Reshaping a nanobody against an XRE-family regulator

The target was a transcriptional regulator from Granulicella with an XRE-family helix-turn-helix domain. The site lay across its helices and adjoining loops, mixing hydrophobic side chains with polar and charged ones.

Target sequence: MNDLRKRNSHAKPHQDVSTRFGQRIKELRTQRNLTQVGMAREFGINRSYISQLERGRKSVSLNTIEILALGLKLSIAELLSGI

Starting nanobody: QVQLVESGGGSVQAGGSLRLSCAASGNSERLSLMGWFRQGPGKEREGVASIIRLLGKTYYTDSVKGRFTISQDNAKNTIYLQMNSLKPEDTAMYFCAGAEEIDLDGGFFSGMKYWGRGTQVTVSS

Predicted complex (target, then binder):
């Protein structure tokens, strides 16, 4: 699937993993029919944080990854799958 | 208005145990993060333990890990701090605190907006 790989390579090198993680979070959120506001409300976190995270603007800690996984009802491995 | 009321403080000998309670009322279901802080004589207030209420995830300061346990009873809108193997350096005023939103950039002791009046814990050697 060369087109998908090329789309995934548009980010700057230091932002590639952050951009891919943000896209993964957006996919998981939208699959659950959650808005960013809805996700913020359910997880008890700031909606602005979710917005910046999905746009690849956050360097997340392992603790943050764990909280996101818990809220999405996934293991950390499942959350990071395909990144 | 959110109100936090601590109880369970007192005096104990070193090596003893105490259980603190913090009852939350006044639209307290909005609190996503709750925790315990303490302030010892001549010291700044410090975080002790916190819990993300809907997810059940807990955090501890290093000096209490393995000795203290935070827990919750969401039906009673109450959090607890079980303090075991108490040491004289645990002597402090203990405060319950809460936040409506978790500040993931600031950590799990950051952003507390609601505070109880505190309950005194005194550990004698």
């Amino acid at each position: 699937m060369n087109d998908l790989r090329k789309r995934n390579s548009h980010a700057k090198p230091h932002q590639d993993v952050s951009t891919r993680f943000g896209q993964r979070i957006k996919e998981l959120r939208t699959q659950r029919n959650l808005t960013q506001v809805g996700m913020a409300r359910e997880f008890g976190i700031n909606r602005s944080y979710i917005s910046q995270l999905e746009r690849g603007r956050k360097s997340v800690s392992l603790n943050t990854i764990e909280i996101l996984a818990l809220g999405l009802k996934l293991s950390i491995a499942e959350l990071l799958s395909g990144i | 208005q959110v109100q936090l009321v601590e109880s369970g403080g007192g005096s104990v000998q070193a090596g003893g145990s105490l259980r603190l309670s913090c009852a939350a009322s006044g639209n307290s279901e909005r609190l996503s993060l709750m925790g315990w802080f303490r302030q010892g004589p001549g010291k700044e207030r410090e975080g002790v333990a916190s819990i993300i209420r809907l997810l059940g995830k807990t955090y501890y300061t290093d000096s209490v890990k393995g000795r203290f346990t935070i827990s919750q009873d969401n039906a009673k809108n109450t959090i607890y701090l079980q303090m075991n193997s108490l040491k004289p350096e645990d002597t402090a005023m203990y405060f319950c605190a809460g936040a409506e939103e978790i500040d993931l950039d600031g950590g799990f002791f950051s952003g507390m907006k609601y505070w109880g009046r505190g309950t005194q814990v005194t550990v004698s050697s």

All the structures here, and all the effects on binding, were computed rather than measured. Residues are numbered sequentially along each chain, not by an antibody scheme. Every swap was made in the binder, on the best design so far.

The first design was Y59K + E100D. Binder Y59 in CDR2 had grazed target I67, and E100 in CDR3 had grazed target G44. Predicted affinity fell, and the starting design stayed. No reliable pose emerged, so neither swap could be singled out.

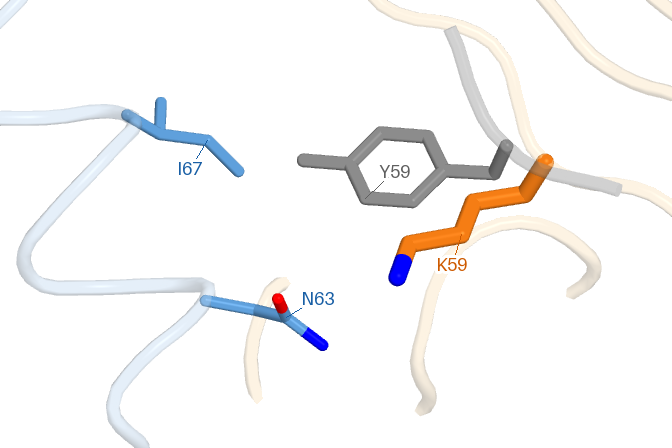
Y59K near target N63 and I67, with the old side chain gray, the new one orange and target residues blue, as in all the close-ups. Dashes in these pictures mark polar contacts in a single prediction; only those that persist from model to model count as bonds in the text.

Next came L54F + I102L. L54 in CDR2 had only brushed target E42, while I102 in CDR3 lay against target G44 and I45 and made a backbone hydrogen bond with G44. Predicted affinity held level, and the pair was dropped. F54 remained marginal. L102 gave up packing against G44 but kept the hydrogen bond, which needs no particular side chain.

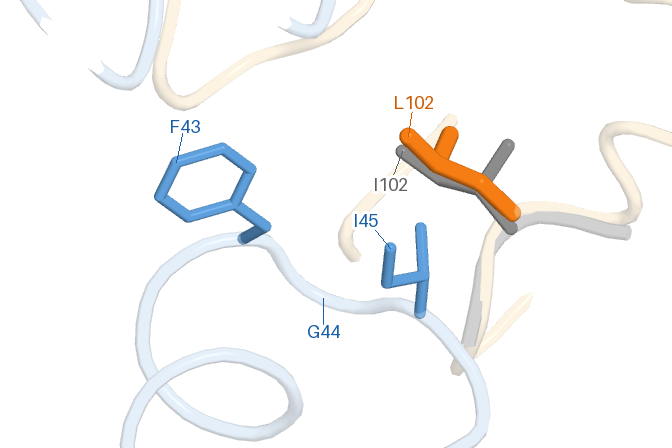
I102L beside target F43, G44 and I45.

I102Y placed a large, polar ring at that same contact with target G44 and I45. Predicted affinity fell, and the swap was discarded. The complex had no dependable pose, perhaps because tyrosine was too bulky where the two backbones met.

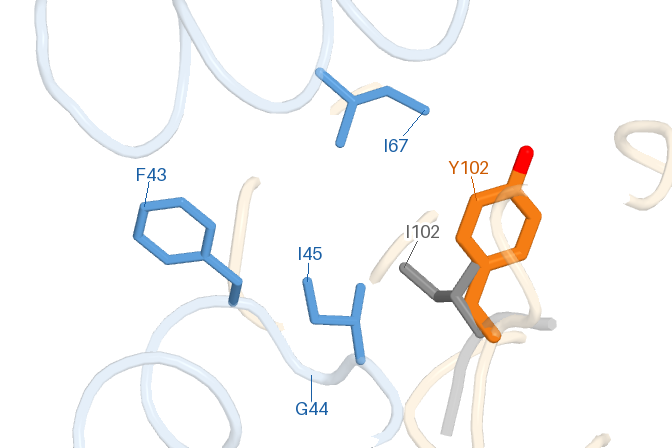
I102Y with target F43, G44, I45 and I67.

L55H changed a CDR2 leucine that rested on target L70. Predicted affinity rose, making this the best design so far. H55 still touched L70, and binder K57 gained contact with target I67. A flat ring may have suited this hydrophobic patch better than a branched chain.

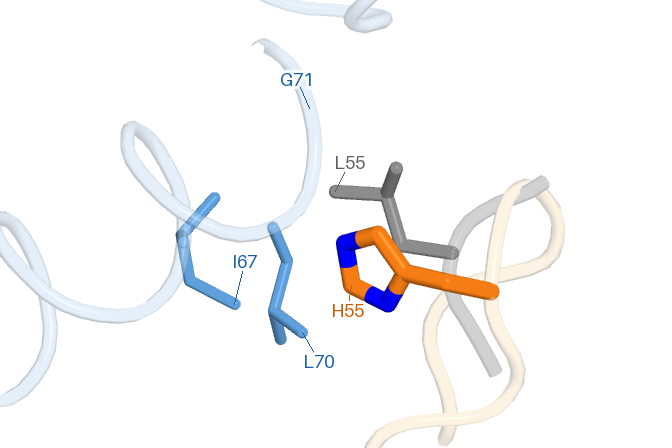
L55H near target I67, L70 and G71.

H55L + K57R restored the leucine opposite target L70 and replaced a lysine that lay along target E66, I67 and L70, forming a salt bridge with E66. Predicted affinity went down, so H55 and K57 stayed. Arginine preserved those contacts, and L55 touched both I67 and L70. Undoing the previous gain was a plausible cause, though the swaps came together.

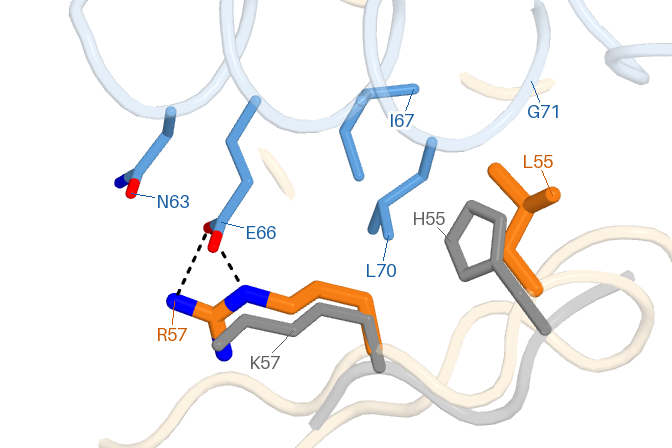
K57R and H55L with target E66, I67 and L70.

In I52D + L104H, the CDR2 isoleucine had touched target I67, and the CDR3 leucine had sat against target I45, Y49 and T64. Predicted affinity fell steeply, and both swaps were abandoned. No reliable pose was found. Each put a polar group against a largely hydrophobic surface, so either could have been responsible.

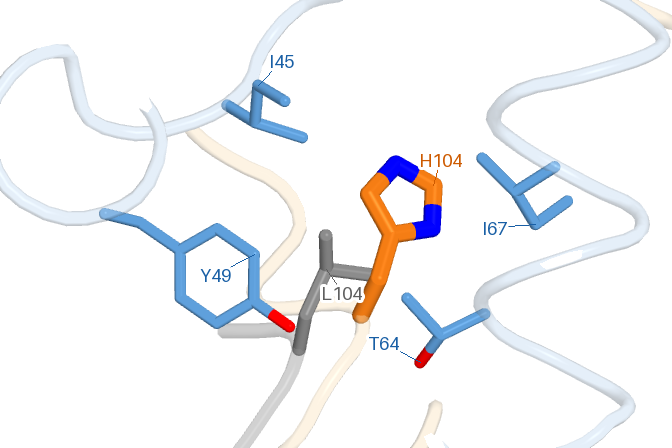
L104H laid onto the earlier design's pose, with target I45, Y49, T64 and I67.

I102L then appeared alone, at the contact with target G44 and I45. Predicted affinity was essentially unchanged, and isoleucine stayed. Leucine kept the backbone bond and the I45 contact, although binder S32 in CDR1 lost touch with G44. Either aliphatic side chain seemed to fit.

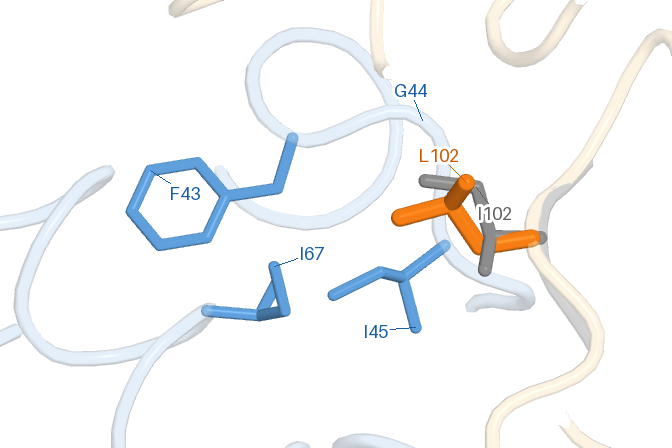
I102L with target F43, G44, I45 and I67.

E101D shortened a CDR3 glutamate that lay against target N46 and hydrogen-bonded to it. Predicted affinity neither rose nor fell, and the swap was not kept. Aspartate still touched N46 but made no hydrogen bond, suggesting that this bond contributed little.

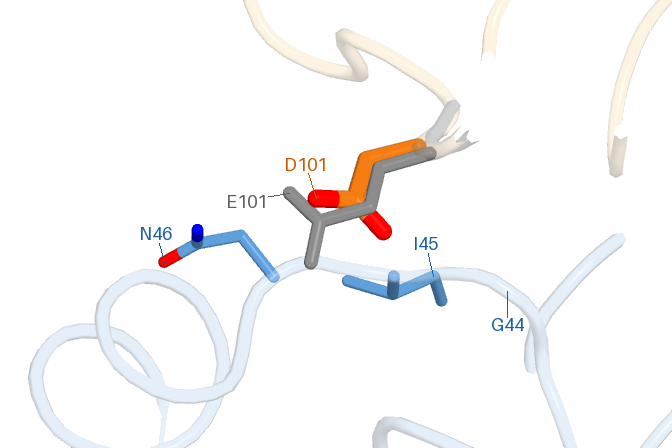
E101D beside target G44, I45 and N46.

D105Y replaced a CDR3 aspartate that rested on target Y49 and formed a salt bridge with target K58. There was a large fall in predicted affinity, so aspartate remained. Tyrosine found no stable contact, the pose shifted, and binder K57 lost its salt bridge to target E66. The swap had apparently given up an interaction without supplying a replacement.

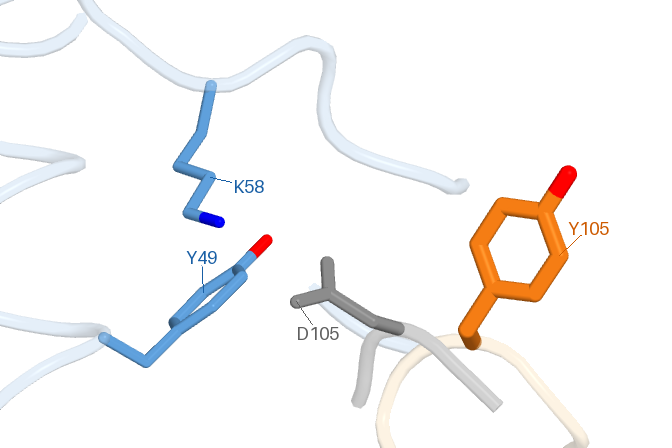
D105Y near target Y49 and K58.

E101Y put an aromatic ring in place of the glutamate bonded to target N46. Predicted affinity stayed about where it was, and glutamate was retained. Tyrosine lay against target G44 and I45 instead. With both a shorter acid and a ring tolerated, this position looked permissive.

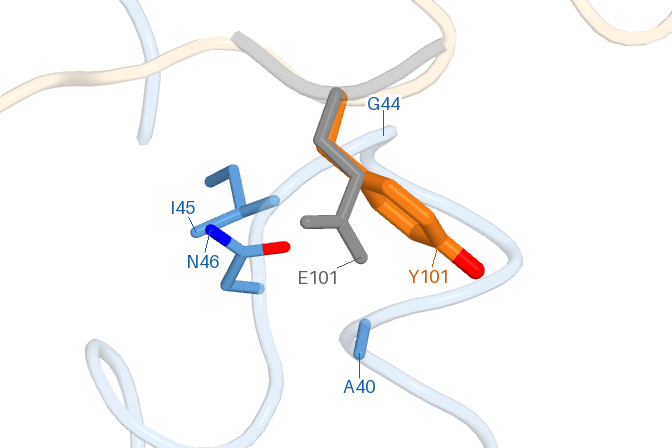
E101Y with target G44, I45 and N46.

I52T put a smaller, more polar residue where isoleucine had met target I67. Predicted affinity rose, and this became the best design so far. Threonine itself scarcely reached I67. In CDR3, however, the backbones of I102 and L104 gained hydrogen bonds to target N46, while E101 lost its own. Removing bulk may have let the loop settle differently against the target.

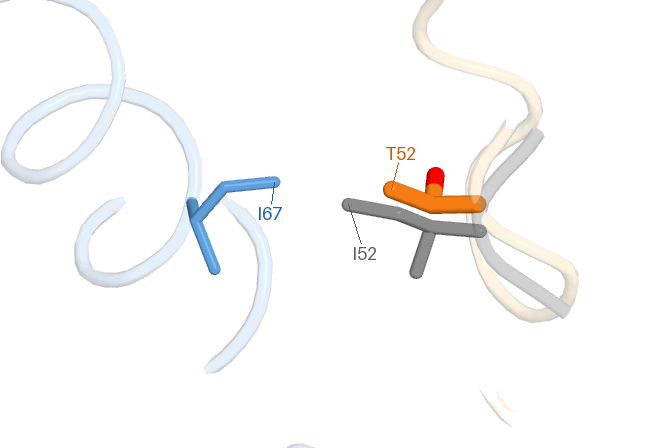
I52T next to target I67.

Y59T trimmed a tyrosine that by then rested on target N63. Predicted affinity declined, and tyrosine stayed. Threonine made no lasting contact, and although binder H55 and K57 found new partners, both recently gained bonds to target N46 disappeared. The ring may have helped to hold the binder's orientation.

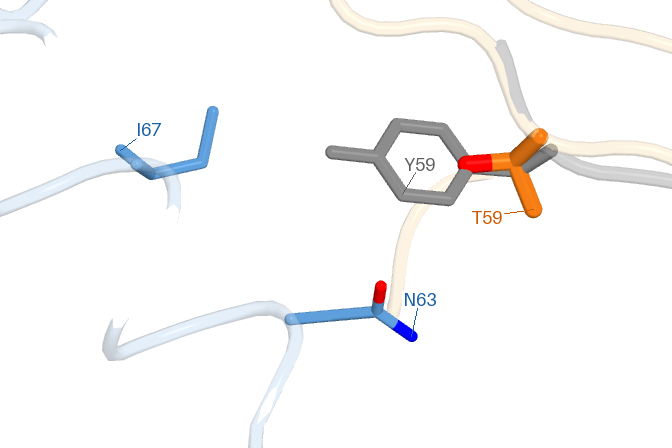
Y59T near target N63 and I67.

F108L changed a CDR3 phenylalanine lying on target N63 and I67. Predicted affinity showed no real change, so the swap was left behind. Leucine covered the same residues. The backbone bonds to target N46 were lost, but binder H55 and K57 gained hydrogen bonds to target L70 and N63, respectively, which may have compensated.

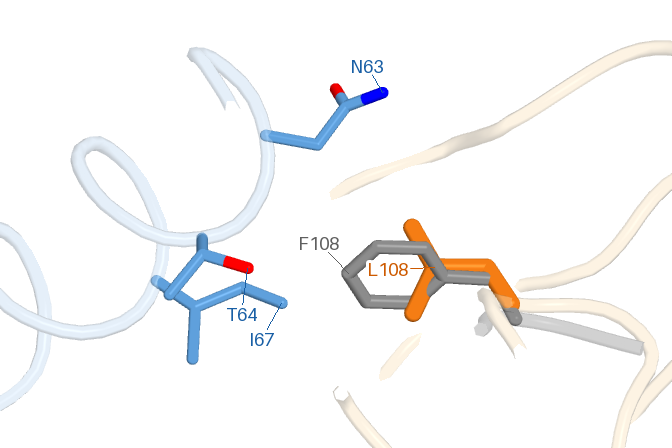
F108L with target N63, T64 and I67.

K57R, this time alone, replaced the lysine that touched target L70 and paired with target E66. Predicted affinity was steady, and lysine was kept. Arginine reproduced the packing and the salt bridge, so either long, positive side chain appeared to serve. This also pointed toward H55L as the cause of the earlier pair's fall.

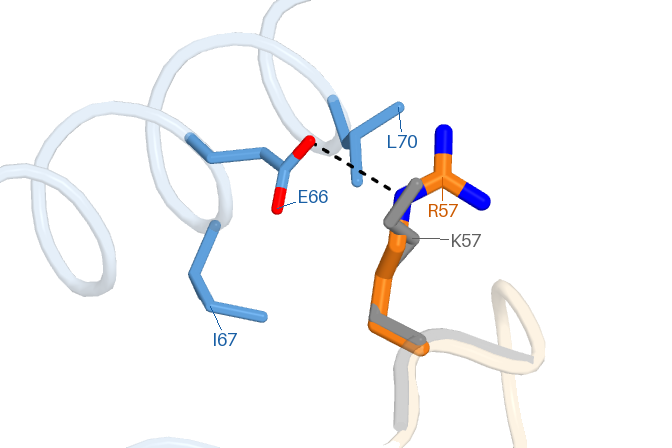
K57R beside target E66, I67 and L70.

L104F enlarged the leucine that sat against target I45, Y49 and T64 and bonded through its backbone to target N46. Predicted affinity fell sharply, and leucine stayed. Phenylalanine reached target I67 as well, but the backbone bonds from binder positions 102 and 104 to N46 were gone. The ring probably displaced the loop, at a cost the added contact could not repay.

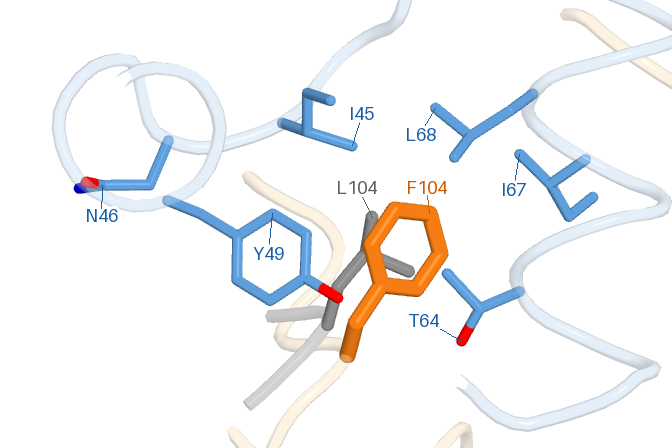
L104F among target I45, N46, Y49, T64 and I67.

H55F + D105F altered both CDR2 and CDR3. H55 had touched target L70, while D105 had contacted target Y49, hydrogen-bonded to N46 and paired with K58. Predicted affinity rose, and the pair was carried forward. F55 spread over target F43, I67, L70 and G71, and F105 over target N46, S48, Y49, Q52 and K58. Binder D103 also gained a hydrogen bond to N46.

Broader packing plausibly outweighed the lost salt bridge, though neither swap could take the credit alone. The contacts did not explain why tyrosine had fared so differently at position 105. Its hydroxyl might have mattered, or the different residues then at binder positions 52 and 55.

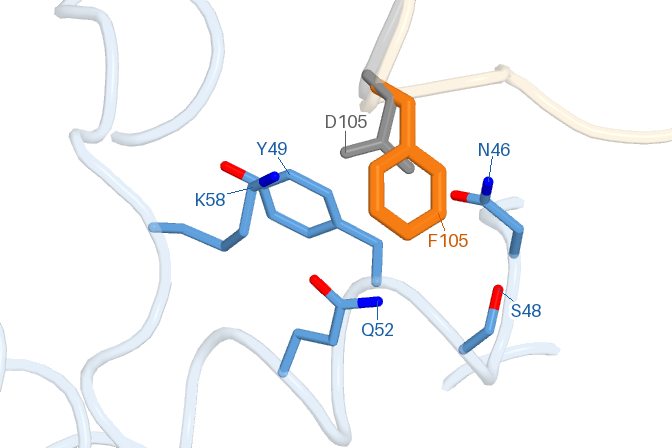
D105F with target N46, S48, Y49, Q52 and K58.

F105L exchanged that ring, with its contacts from target N46 to K58, for a smaller hydrophobic side chain. Predicted affinity fell a long way, so phenylalanine remained. Leucine reached only target Y49, and binder I102, D103 and L104 all lost their hydrogen bonds to N46. Hydrophobicity alone seemed insufficient, and the broad, flat ring probably helped keep the loop seated.

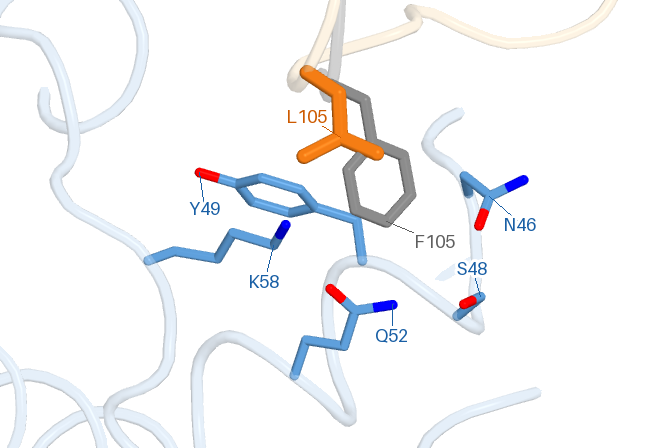
F105L with target N46, S48, Y49, Q52 and K58.

The best design overall carried I52T + L55F + D105F. Its predicted affinity was far above that of the start, and its interface was modelled with confidence.

Final nanobody: QVQLVESGGGSVQAGGSLRLSCAASGNSERLSLMGWFRQGPGKEREGVASITRLFGKTYYTDSVKGRFTISQDNAKNTIYLQMNSLKPEDTAMYFCAGAEEIDLFGGFFSGMKYWGRGTQVTVSS

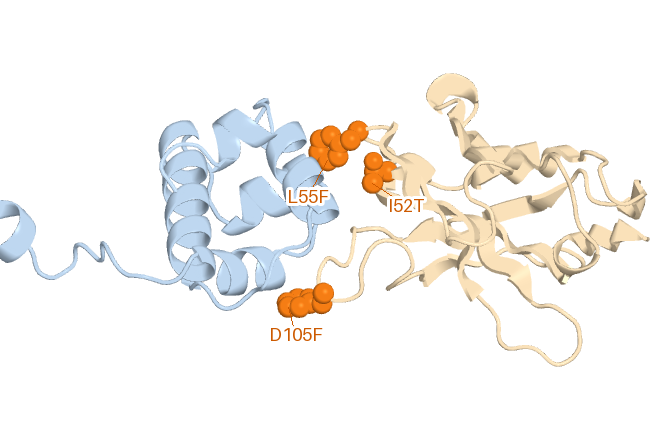
The final complex, with the target pale blue, the binder pale orange and side chains that differ from the start shown as orange spheres.

For this target, the predictions favored a CDR3 whose backbone bonded to target G44 and N46, with isoleucine or leucine at binder position 102 and leucine at 104 against target I45. At binder position 105 they favored phenylalanine across target Y49 and its neighbors, at least alongside T52 and F55.

In CDR2, they favored a ring at position 55 on the patch around target L70, lysine or arginine at 57 opposite target E66, a small threonine at 52, and tyrosine at 59 against target N63. Binder position 108 accepted phenylalanine or leucine over target I67, and position 101 was forgiving.

The predictions disfavored tyrosine at binder position 102, phenylalanine at 104, threonine at 59, leucine at 105 and, in the one setting tried, tyrosine at 105. They also argued against pairing aspartate at 52 with histidine at 104, or lysine at 59 with aspartate at 100. Extra contact was most promising when it left the CDR3 backbone seated against the target's loop.